# A nanobody against a Bacteroidales pyrophosphokinase

A methionine sits in a loop just past the end of a strand, marking one edge of a site that stretches across to a neighbouring helix. The site belongs to the target, 2-amino-4-hydroxy-6-hydroxymethyldihydropteridine pyrophosphokinase, a folate-pathway enzyme from Bacteroidales. All structures and binding outcomes here were calculated, and none was measured.

Target sequence, possibly a single domain: MKEVVLSVASNVENRREKMVAAMDWLTGVLAPLRSSMLYTTTALHGDSTYLNAVAQGYTDVPLEQLNALLKQHEIAEGRTEEMRARKQVPIDIDIVIYDGEILRPNDYNQAFFQKGWKEIGS

Starting nanobody, 126 residues: QVQLVESGGGLVQAGGSLRLSCAASGRTSSIYSMGWFRQAQGKEREFVATIRWSDGRTYYTNSVKGRFTISRDDATNTVYLQMNSLKPEDTAIYYCAATARSYDDDDENFFIRDYWGQGTQVTVSS

Structure prediction before any mutation:
Amino acid sequence: MKEVVLSVASNVENRREKMVAAMDWLTGVLAPLRSSMLYTTTALHGDSTYLNAVAQGYTDVPLEQLNALLKQHEIAEGRTEEMRARKQVPIDIDIVIYDGEILRPNDYNQAFFQKGWKEIGS
Amino acid sequence: QVQLVESGGGLVQAGGSLRLSCAASGRTSSIYSMGWFRQAQGKEREFVATIRWSDGRTYYTNSVKGRFTISRDDATNTVYLQMNSLKPEDTAIYYCAATARSYDDDDENFFIRDYWGQGTQVTVSS
Repeated sequence: MKEVVLSVASNVENRREKMVAAMDWLTGVLAPLRSSMLYTTTALHGDSTYLNAVAQGYTDVPLEQLNALLKQHEIAEGRTEEMRARKQVPIDIDIVIYDGEILRPNDYNQAFFQKGWKEIGS
Repeated sequence: QVQLVESGGGLVQAGGSLRLSCAASGRTSSIYSMGWFRQAQGKEREFVATIRWSDGRTYYTNSVKGRFTISRDDATNTVYLQMNSLKPEDTAIYYCAATARSYDDDDENFFIRDYWGQGTQVTVSS
């Protein structure tokens, strides 16, 4: 099985509910699954408040198929052109590390990812 | 929120068998999966086998496929590891683990964590 590290985030009004649902759903996608607690970050442009978490787990699913599954779930949970235009993120689930390879180095280096990743490593 | 009690370790000759048990208690409705990890002296803990609680699907590390079988008893929240055709390389402390949802003191935050048993020694002699 391959190790996967995900960044999970939401900035919508019901972001806590979105985060809970996403983490529960992910337990059926990666096994075993571990996560950080939920934590708040502020977007670079000031007022947008995100809830974030980092999840780590294992899969036999190839990278392209896993990414497609995550993107389909984001759409099912409310990702639309209207929400994107308003900079509203119902749920984002991004693959940051897959099988030891950092796929999103800019995200990997950011505080919003490192806070949760450090918590899992403790 | 979840407590794990293991049994069944011991000394066995190569080619022999052992059966490990792990009983979960406490907040068992929060369990997503249970399984086994092992740690040989001087090495990092490694995954052995897991069973998903919702549907009973099983996963194994490659070195134990065909020799080890994980199973569960839903009525007692117990997981078993049947270890057949044991090799000296299987010598380790075997830890039961459960992946479960946990809440902070205020029930305002949650995380997913592993809960661990105390470990049971398995020694396979030549």

Residues are numbered sequentially along each chain, without an antibody numbering scheme. Target residues are labelled as such, and all others belong to the nanobody. Initially, CDR3 lay across the target's helix (V20, M23, D24), strand (L33 to S35) and loop (M37, L38). Each round altered the current lead, the best design so far, and was compared with it.

## Round 1: F110->W and F111->M

In CDR3, F110 rested on target V20, M23 and L38, and F111 on target M37. Together, the changes were predicted to strengthen binding greatly, and both were carried forward. W110 kept target V20 and M23, while M111 reached target S36, M37 and E119. R113 lost its hydrogen bond to the target S35 backbone. Flexible methionine may have followed the loop better than a rigid ring, but this round could not apportion credit.

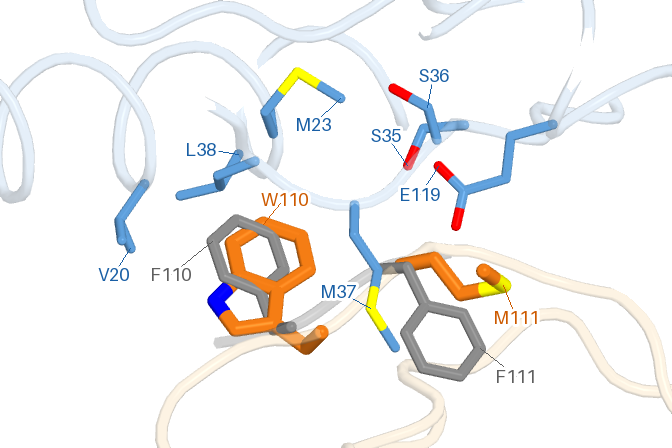
F110->W and F111->M near target V20, M23 and M37, with old side chains gray, new ones orange and target residues blue. Only one of the repeated predictions is pictured each time, with dashes for its possible hydrogen bonds; the description keeps to bonds found in a majority of the models.

## Round 2: M111->F

M111 lay against target S36, M37 and E119. Restoring phenylalanine brought a large predicted loss, and the model could no longer place the nanobody reliably. Since the starting design had accommodated F111, the ring may have been especially awkward beside the bulky W110.

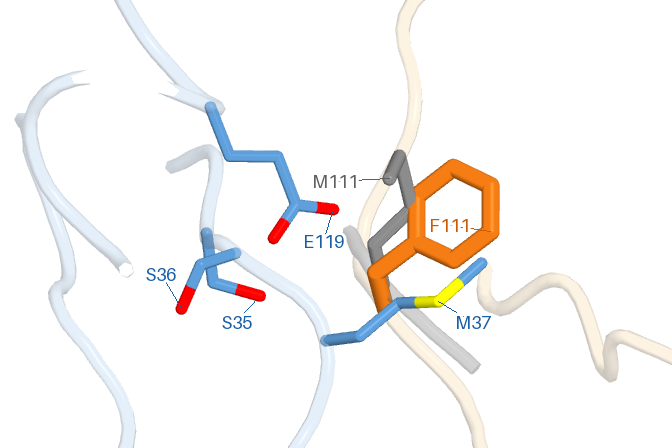
M111->F beside target S36, M37 and E119.

## Round 3: R101->H and I112->M

R101, in CDR3, formed a salt bridge with target D24. I112 nestled against target M23, L33 and R34, its backbone hydrogen-bonded to target S35. The calculation strongly disfavored the pair and gave no dependable binding geometry. Histidine is short and mostly neutral, and methionine lacks isoleucine's strand-friendly branching, so either could have been responsible.

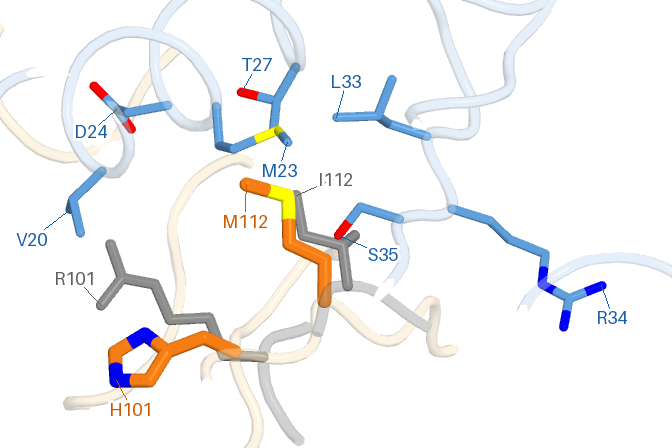
R101->H and I112->M near target M23, D24, L33 and S35.

## Round 4: W110->I

W110 covered target V20 and M23 on the helix. Isoleucine was expected to hurt badly, and the complex became uncertain. Being hydrophobic was apparently not enough, perhaps because this patch suits a broad, flat ring.

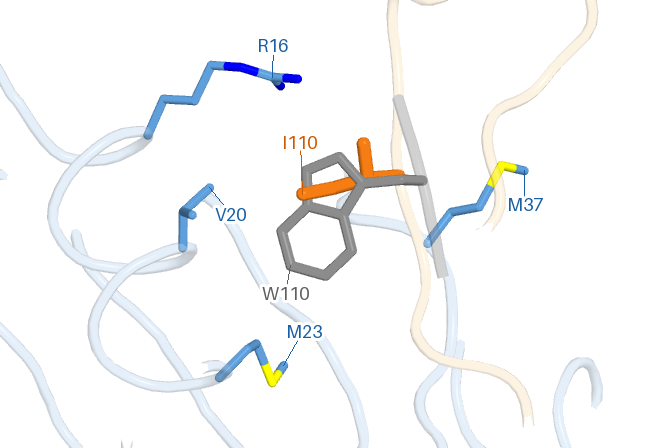
W110->I near target V20 and M23.

## Round 5: I112->T

I112 sat between target M23 and the target strand at L33 and R34. Threonine was predicted to weaken binding sharply, leaving no trustworthy pose. It preserves the branching but is smaller and carries a hydroxyl, so it probably filled this largely hydrophobic space poorly.

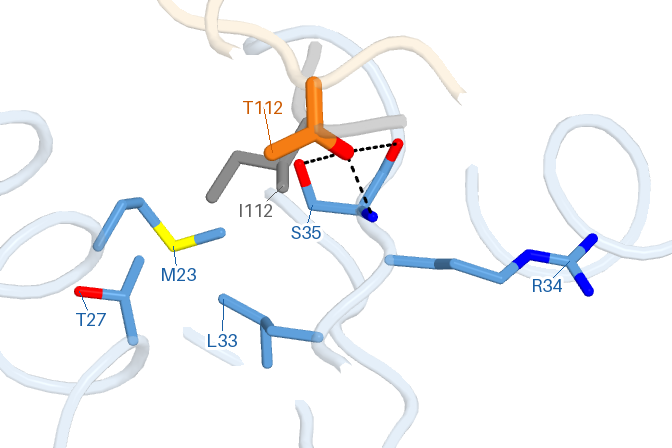
I112->T among target M23, L33, R34 and S35.

## Round 6: I112->H

The same isoleucine, braced on target M23, L33 and R34, became histidine. A large predicted loss followed, with the nanobody's placement unresolved. Histidine's polar ring nitrogens may have lacked hydrogen-bond partners there.

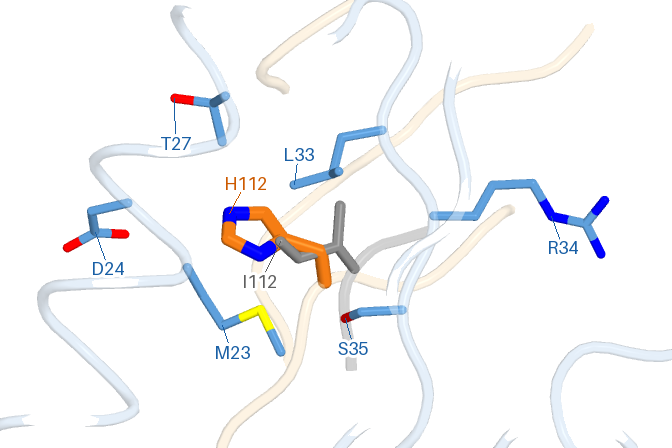
I112->H near target M23, D24, L33 and S35.

## Round 7: N109->W

N109, in CDR3, touched target M37 and L38 and hydrogen-bonded to the target L38 backbone. Tryptophan was predicted to be very harmful, and no reliable complex emerged. A large indole probably could not reproduce the small amide's close fit to the loop.

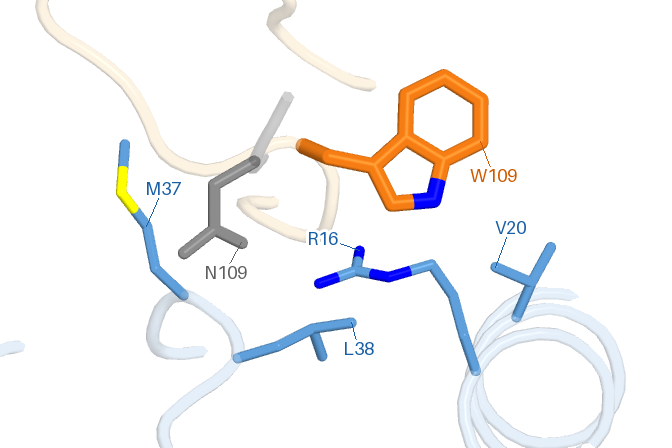
N109->W, laid onto the earlier design's pose, near target M37 and L38.

## Round 8: R101->I

R101 paired its positive charge with target D24. The calculation weighed heavily against isoleucine and settled on no clear pose. A short hydrocarbon cannot form that salt bridge, although arginine may also have helped shape CDR3.

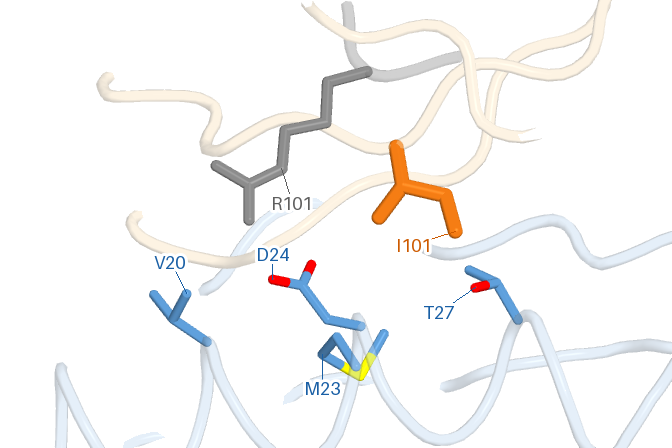
R101->I, laid onto the earlier design's pose, near target V20 and D24.

## Round 9: R52->S and I112->Y

R52, in CDR2, only grazed target G28, while I112 held target M23, L33, R34 and S35. The combination was predicted to weaken binding. S52 made no lasting contact. Y112 kept isoleucine's contacts, reached target T27 and hydrogen-bonded to target D24. Framework F37 met target M1, and T99 engaged target L33. A large ring could thus be accommodated at 112, but the added contacts did not explain the loss, and neither change could be blamed alone.

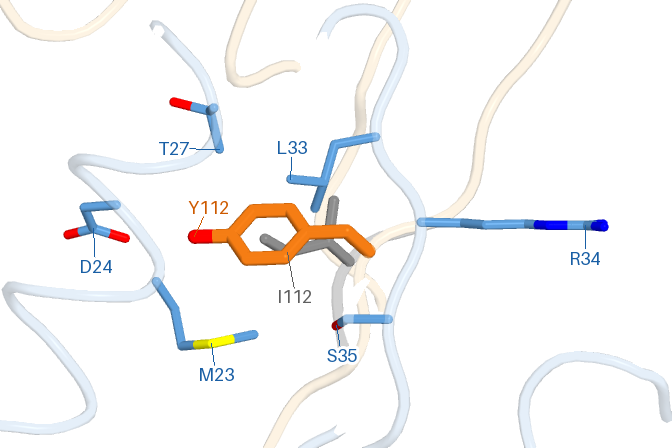
I112->Y near target M23, D24, T27 and S35.

## Round 10: W110->F

W110 still leaned on target V20 and M23. Returning to phenylalanine yielded a predicted gain, and this design became the current lead. F110 touched the same residues, so the contacts offered no explanation, though the smaller ring may have fitted more easily. The lead now differed from the start only by F111->M, which identified methionine as the helpful change in round 1.

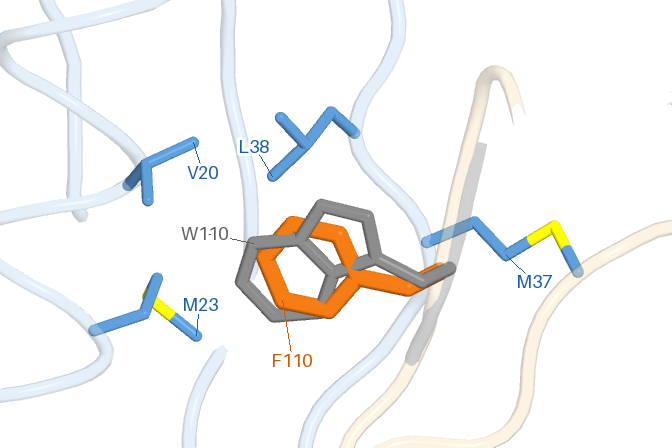
W110->F near target V20, M23 and L38.

## Round 11: D114->P

D114, near the end of CDR3, just brushed target P32 in the current lead. Proline was expected to help greatly and was carried forward. P114 settled against target P32. In CDR1, Y32 traded its hydrogen bond with target D24 for one to the target V20 backbone and gained packing on target V20 and M23, while F110 left target M23. Proline probably offered a better nonpolar partner than charged aspartate, and may also have stiffened CDR3.

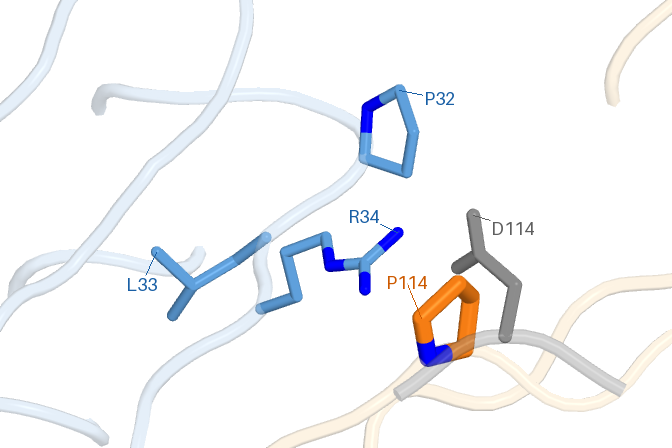
D114->P beside target P32, L33 and R34.

## Round 12: F110->I

F110 now lay on target V20 and L38. Replacing it with isoleucine was predicted to weaken binding substantially. I110 touched the same residues, D104 reached target M37, and R113 regained its bond to the target S35 backbone. However, Y32 lost its hold on target V20 and M23, suggesting that the ring at 110 also helped seat CDR1 on the helix.

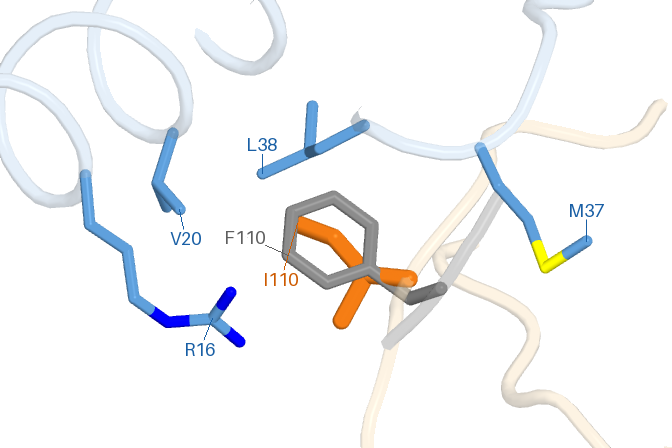
F110->I near target V20 and L38.

## Round 13: I112->S and P114->L

I112 contacted target M23 and L33 through S35, and P114 rested on target P32. The predicted loss was large, and the binding geometry was left in doubt. Serine gives up hydrophobic bulk and leucine releases proline's backbone constraint, but their effects could not be separated.

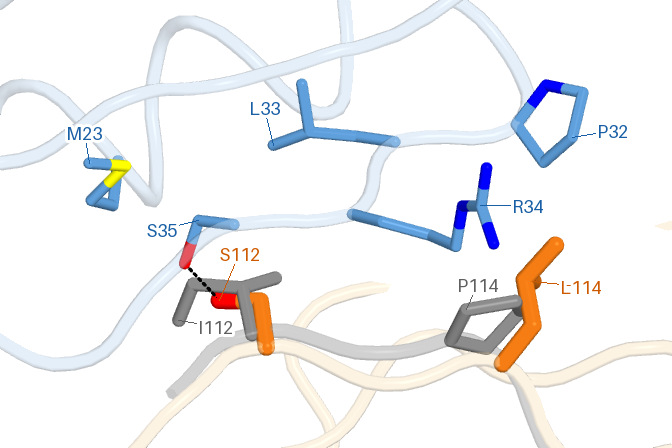
I112->S and P114->L near target M23, P32, L33 and S35.

## Round 14: R101->F and F110->I

R101 by now had only a glancing contact with target V20, while F110 spanned target V20 and L38. This pair was strongly disfavored by the calculation, which found no convincing pose. F110->I alone had produced a large predicted loss, so the part played by F101 remained unclear.

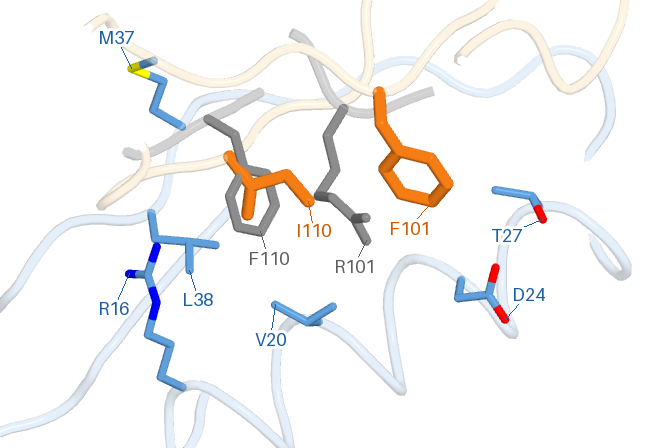
R101->F and F110->I near target V20, D24 and L38.

## Round 15: N109->D

N109 still met target M37 and L38 and hydrogen-bonded to the latter's backbone. Aspartate was expected to hurt considerably. D109 retained only target M37. The two side chains are nearly the same shape, but aspartate cannot donate a hydrogen bond, so the amide probably served as a donor to the loop backbone.

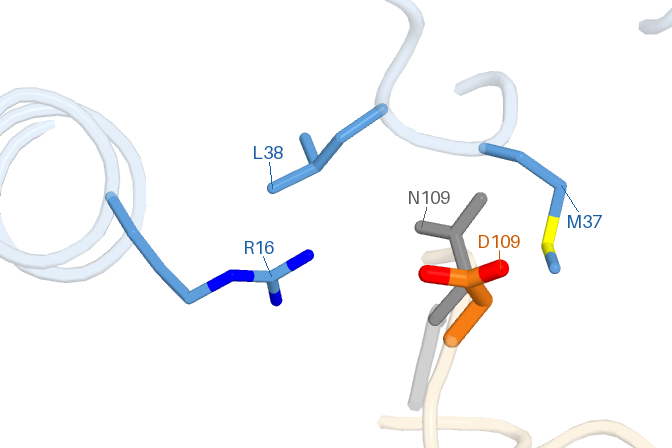
N109->D near target R16, M37 and L38.

## Round 16: M111->Y

M111 lay along target S36 and M37. Tyrosine was predicted to be harmful. Y111 kept both contacts, but N109 no longer packed against target L38. As with phenylalanine, a stiff ring here may have unsettled neighbouring CDR3 residues.

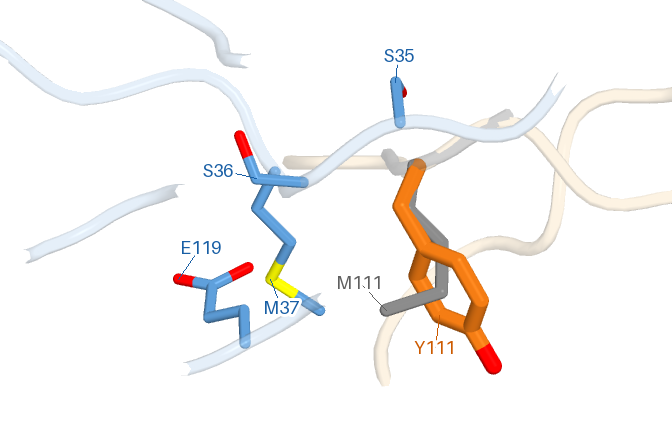
M111->Y beside target S36 and M37.

## Round 17: I112->T

I112, still against target M23 and L33 through S35, was changed to threonine in the lead containing F110 and P114. The result was a steep predicted loss with no credible placement. The intervening changes had apparently not relieved the need for hydrophobic bulk here.

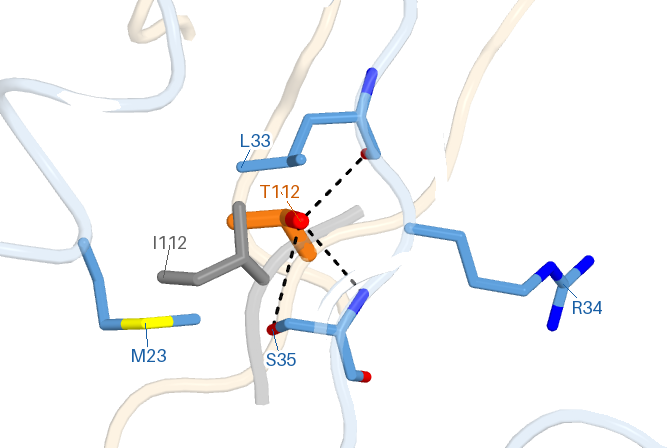
I112->T among target M23, L33, R34 and S35.

## Round 18: S102->T

S102, in CDR3, made only marginal contact with target M37. Threonine was predicted to be harmless but no real improvement, so serine stayed. T102 was equally peripheral, which probably left its extra methyl group little to do.

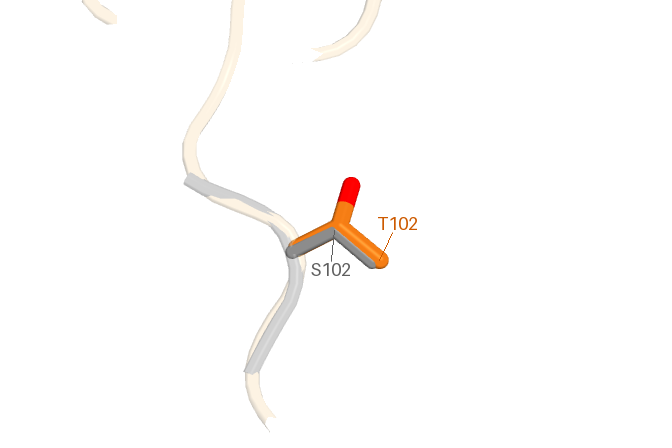
S102->T, with no target residue close enough to be drawn.

## What this target wants from a binder

The best design came from round 11 and differed from the start by F111->M and D114->P. It was predicted to bind much more strongly, with a confidently modelled interface.

Final sequence: QVQLVESGGGLVQAGGSLRLSCAASGRTSSIYSMGWFRQAQGKEREFVATIRWSDGRTYYTNSVKGRFTISRDDATNTVYLQMNSLKPEDTAIYYCAATARSYDDDDENFMIRPYWGQGTQVTVSS

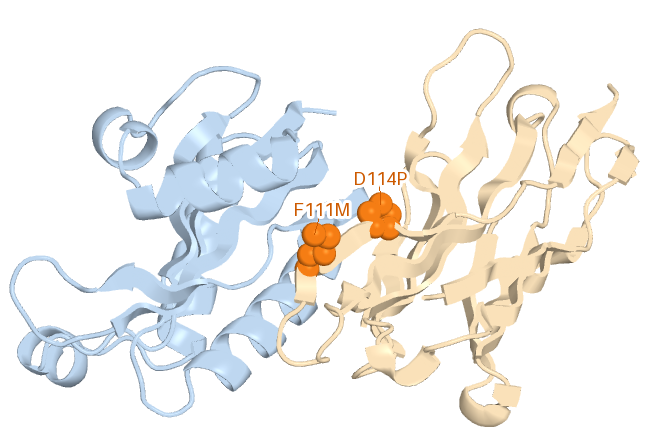
The final complex, with the target pale blue, the nanobody pale orange and side chains that differ from the start as orange spheres.

The predictions favored an interface centred on CDR3. Position 109 called for asparagine's small amide at the target L38 backbone, and 110 for an aromatic ring on target V20 and L38, preferably phenylalanine. Flexible methionine suited 111, along target S36 and M37. Hydrophobic isoleucine suited 112, between target M23 and the strand, with its backbone paired to target S35. Proline at 114 met target P32, as did framework F37 and W116. Y32, R52 and S54 supported this core along the target helix, though none was varied alone.

The calculations argued against aspartate or tryptophan at 109, isoleucine at 110, aromatic rings at 111, and threonine or histidine at 112. They also favored keeping R101, although its salt bridge did not persist and its role remained uncertain.